# A nanobody against an OsmC family protein

An aspartate on a helix lies at the heart of this site on the target, an OsmC family protein from Pseudomonadota. Nonpolar side chains and a few arginines surround it.

Target sequence: MQYRTGLSPYELVSAGLAACTVMTMRLYANRKGFPLERASTTVQHEKVPDMMPPDRFTRTIVLDGPLSDDQRARILAIADRCPVDLSLIRGSDVQTELLSASQAADPARLA

Starting nanobody (VHH): QVQLVESGGGLVQPGRSLRLSCAASGYLGSYNYVAWYRQAPGKQRELVASIVTGVGTNYADSVKGRFTISRDNGKNTVYLQMNSLKPEDTAVYYCNVGAGLYWGQGTQVTVSS

Every structure and outcome here reflects a computed view of the interface, not a lab measurement. Numbering is sequential along each chain and follows no antibody scheme. Each mutant carried one nanobody swap and was compared with the template, the best design up to that point.

## 1. L101E

L101 in CDR3 rested against the target's R81 and L86. With L101E, predicted binding was far lower, and the mutant could not be placed reliably. Although glutamate can pair with arginine, the site probably needed nonpolar contact with L86 and the stem of R81.

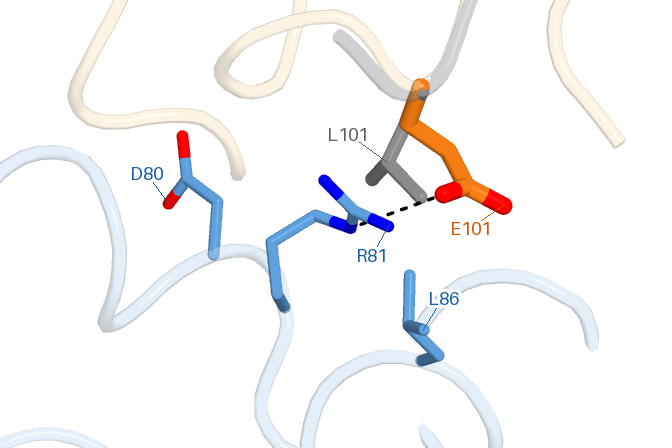
L101E beside target D80, R81 and L86, with the old side chain gray, the new one orange and target residues blue. Only one of the repeated predictions is pictured each time, with dashes for its possible hydrogen bonds; the text counts only contacts that most of the models share.

## 2. S30M

S30 in CDR1 touched the target's I89. The S30M mutant was predicted to be a weaker binder than the template. Its position on the target was uncertain, leaving no contacts to explain why methionine fared poorly beside a nonpolar neighbor.

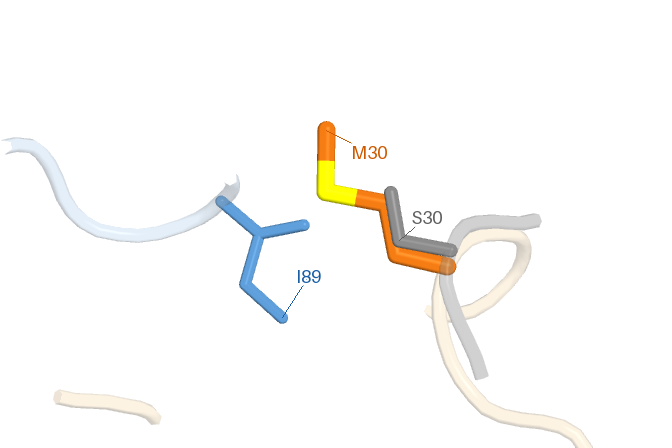
S30M near target I89.

## 3. Y33I

Y33 in CDR1 lay against target A77, and its backbone hydrogen-bonded to the aspartate, D80. Under Y33I, computed affinity went down, and no dependable binding arrangement emerged. A branched side chain may be a poor substitute for a flat ring over the small A77.

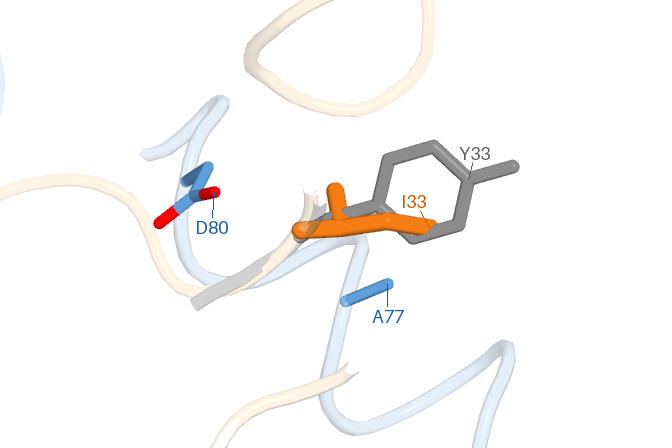
Y33I with target A77 and D80.

## 4. V52K

V52 in CDR2 made nonpolar contact with target L76. V52K appeared strongly unfavorable to modelled binding, and the complex had no trustworthy geometry. Lysine probably brought excess length and a charge to a snug, greasy spot.

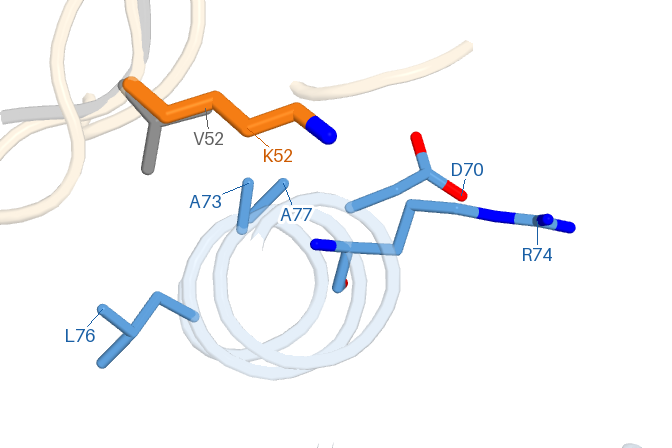
V52K laid onto the earlier design's pose, among target D70, A73, R74, L76 and A77.

## 5. V55A

V55 in CDR2 sat against target A73. Predicted binding improved under V55A, and this mutant became the template. Alanine kept the A73 contact, so the contacts alone did not explain the gain. The smaller side chain may have let the loop settle more easily against the helix.

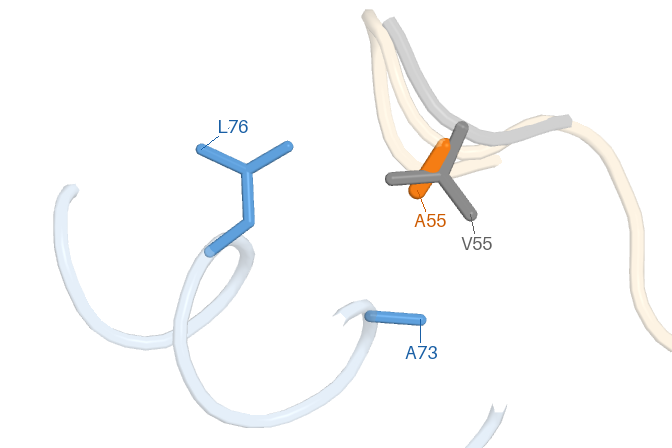
V55A beside target A73 and L76.

## 6. A99D

A99 in CDR3 touched target A77 in the starting design, and its backbone hydrogen-bonded to R81. For A99D, expected binding was lower, with no reliable placement on the target. Aspartate adds both bulk and charge, and either could have been unwelcome so close to the helix.

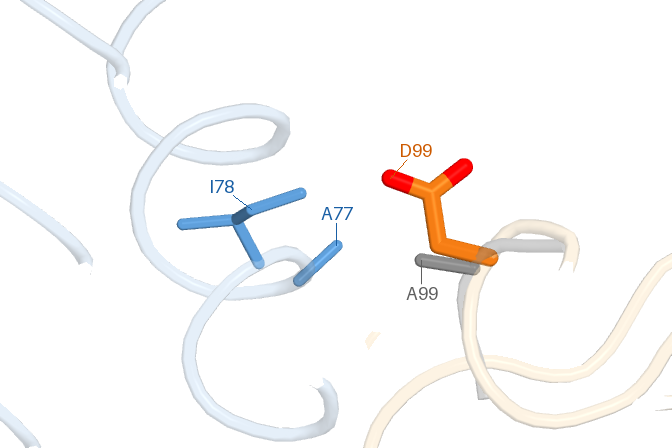
A99D near target A77 and I78.

## 7. Y33K

This swap returned to Y33, with its ring at target A77 and its backbone bonded to D80. The Y33K mutant was modelled as a much weaker binder, and its docking was unresolved. Nearby D80 evidently did not compensate with charge attraction. Together with Y33I, this suggested that the tyrosine side chain itself mattered.

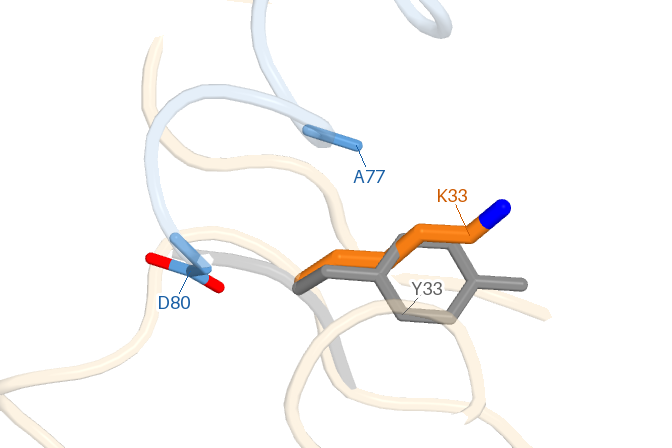
Y33K laid onto the earlier design's pose, with target A77 and D80.

## 8. N32L

N32 in CDR1 pressed against target D80 and hydrogen-bonded to it through both side chain and backbone. Under N32L, predicted affinity rose sharply, and the swap joined V55A in the template.

Leucine gave up the side-chain hydrogen bond, kept the backbone bond and the contact with D80, and reached target L76. Covering that leucine with a nonpolar group of about asparagine's size was probably worth more than a polar bond that water could also supply.

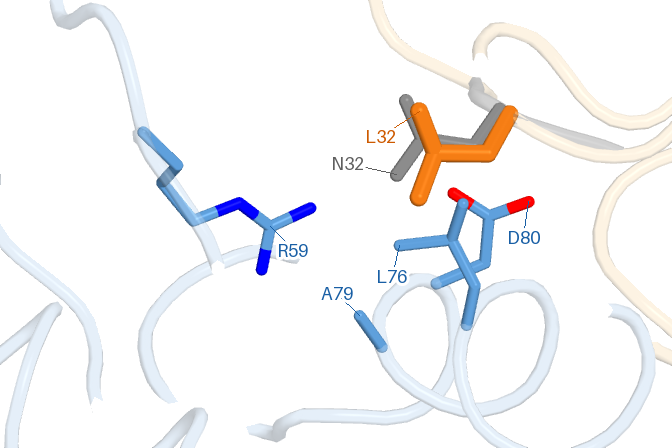
N32L among target R59, L76, A79 and D80.

## 9. Y31K

Y31 in CDR1 leaned on target D80 and I89. Placed in the template, Y31K looked highly unfavorable to computed binding. Lysine still touched D80, hydrogen-bonded to its backbone and formed a salt bridge with target D85, but it lost I89. These exposed polar contacts probably could not replace the ring's broad surface.

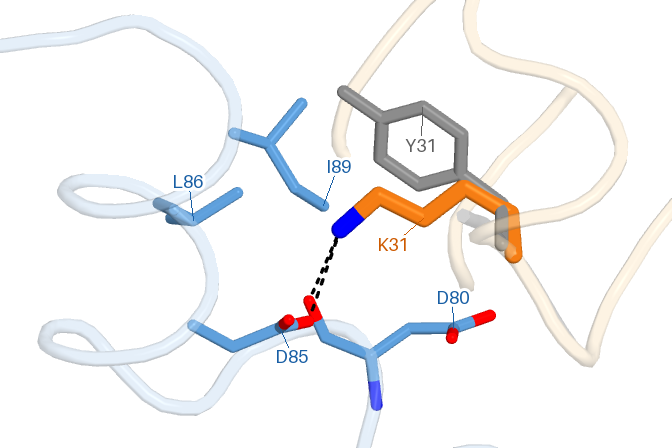
Y31K with target D80, D85, L86 and I89.

## 10. S30G

The template still had S30 against target I89. Modelled binding was impaired under S30G. Glycine only grazed target D80, D85 and I89. Removing the side chain likely weakened this contact and may also have loosened CDR1.

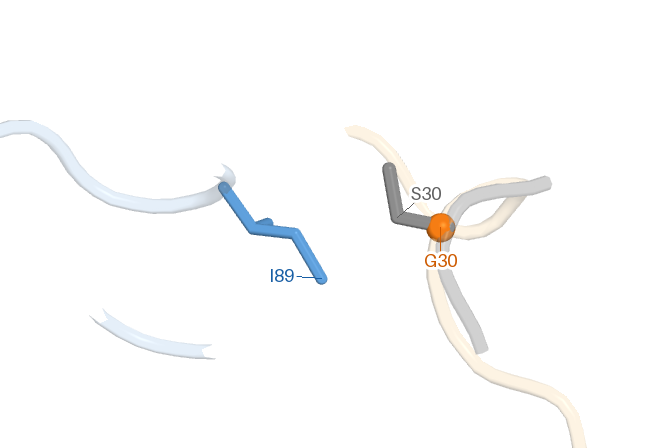
S30G near target I89.

## 11. L32Y

L32 nestled against target L76 and D80, with its backbone bonded to D80. For L32Y, predicted binding was far lower.

Tyrosine kept L76 and the backbone bond, reached target I61 and hydrogen-bonded to the backbone of R59, but no longer lay against D80. The nanobody's V52 also picked up target A73. The larger ring may have shifted the loops out of their best fit, a cost the new contacts did not repay.

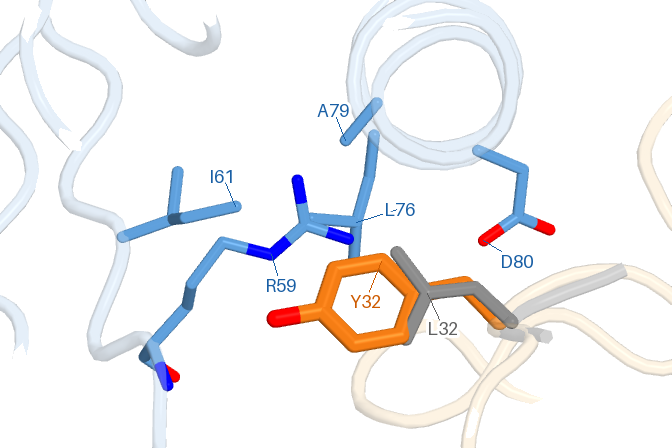
L32Y among target R59, I61, L76, A79 and D80.

## 12. S30Y

S30, next to target I89, was swapped again. The S30Y mutant was predicted to be the stronger binder and became the template, now V55A + N32L + S30Y.

Y30 lay against I89, while the nanobody's Y31 lost its own contact there. A rigid ring may cover I89 better than serine, glycine or flexible methionine. Given the S30M result, nonpolar bulk alone did not seem sufficient.

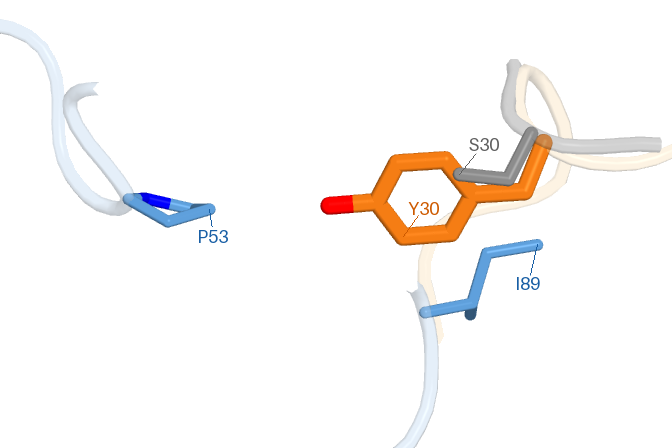
S30Y beside target P53 and I89.

## 13. Y31R

In this template, Y31 rested on target D80. Under Y31R, expected affinity went down.

Arginine stayed against D80, hydrogen-bonded to its backbone and formed salt bridges with D80 and D85, but also came near the like charge of target R59. On the nanobody, Y30 lost the I89 contact and Y27 gained it. Repulsion and this rearrangement may have contributed, though the lysine result also pointed to loss of the ring as a shared cause.

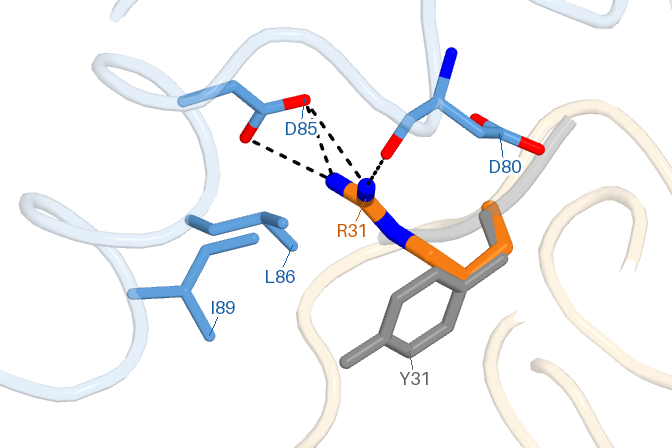
Y31R with target D80, D85, L86 and I89.

## 14. V52I

V52 now touched both L76 and A77 of the target. V52I appeared unfavorable to predicted binding. Isoleucine kept those contacts and added A73, while the nanobody's A99 regained A77. The added contacts did not account for the decline, but even an extra methylene may have crowded a space that valine already filled.

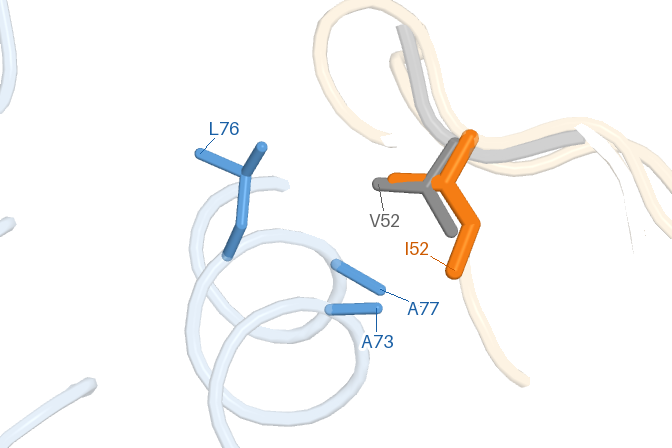
V52I against target A73, L76 and A77.

## 15. V52K

V52K was repeated in the current template, where V52 lay against target L76 and A77. Computed binding was severely impaired, and once more the nanobody could not be positioned with confidence. The same result in both backgrounds suggested that a long, charged side chain clashed with this patch itself.

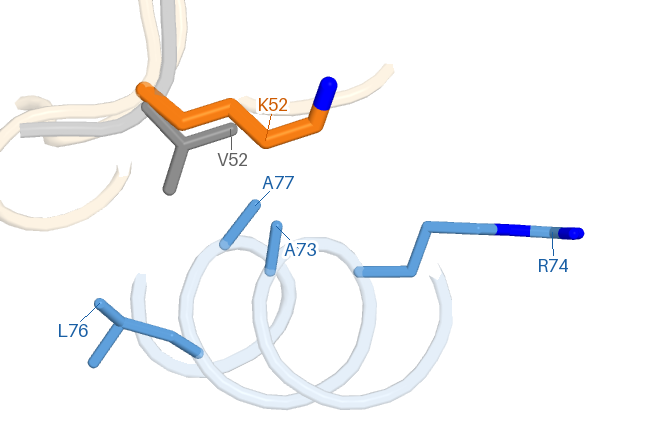
V52K near target A73, R74, L76 and A77.

## 16. A99W

A99 touched target R81 and hydrogen-bonded to it through the backbone. For A99W, modelled binding was lower. Tryptophan kept that bond and spread across target R74, A77, I78 and R81. Since aspartate had also lost ground here, a small side chain may be what lets CDR3 sit comfortably on the helix.

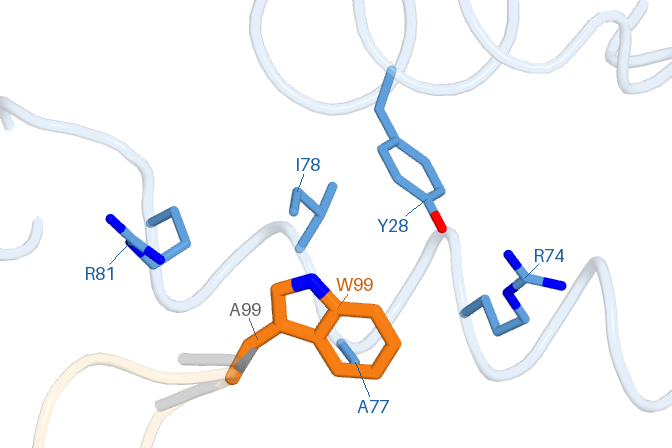
A99W among target Y28, R74, A77, I78 and R81.

## The final design

The best design overall was S30Y + N32L + V55A. It was predicted to bind far better than the starting nanobody, with a confidently modelled interface. N32L was the large step.

Final sequence: QVQLVESGGGLVQPGRSLRLSCAASGYLGYYLYVAWYRQAPGKQRELVASIVTGAGTNYADSVKGRFTISRDNGKNTVYLQMNSLKPEDTAVYYCNVGAGLYWGQGTQVTVSS

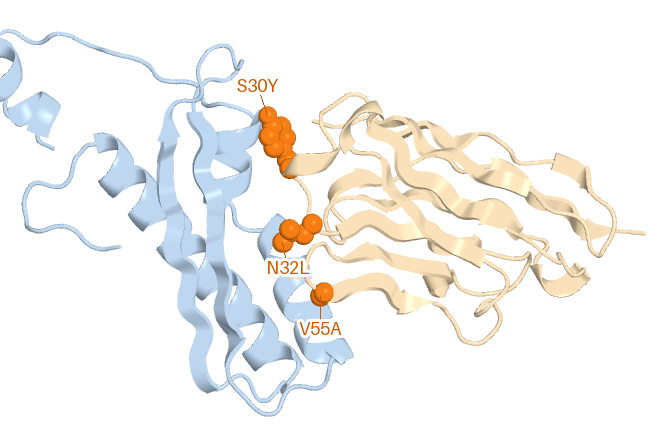
The final complex, with the target pale blue, the nanobody pale orange and the side chains that differ from the start shown as orange spheres.

## What this target wants

The predictions favored a close, largely nonpolar fit along the target's helices, held by backbone hydrogen bonds from nanobody positions 32 and 33 to target D80 and from position 99 to target R81. The nanobody's Y102 hydrogen-bonded to target R90 but was never varied.

In CDR1, the preferred side chains were tyrosine at 30 over target I89, tyrosine at 31 against D80, leucine at 32 between L76 and D80, and tyrosine at 33 over A77. In CDR2, compact groups did best: valine at 52 against target L76 and A77, and alanine at 55 against A73. CDR3 favored alanine at 99 beside target R81, and leucine at 101 against R81 and L86.

The predictions argued against new charges at nanobody positions 31, 33, 52, 99 and 101, even where a salt bridge formed. They also disfavored glycine or methionine at 30, isoleucine at 33, and anything tried that was larger than leucine at 32, valine at 52 or alanine at 99, however much more of the target it reached.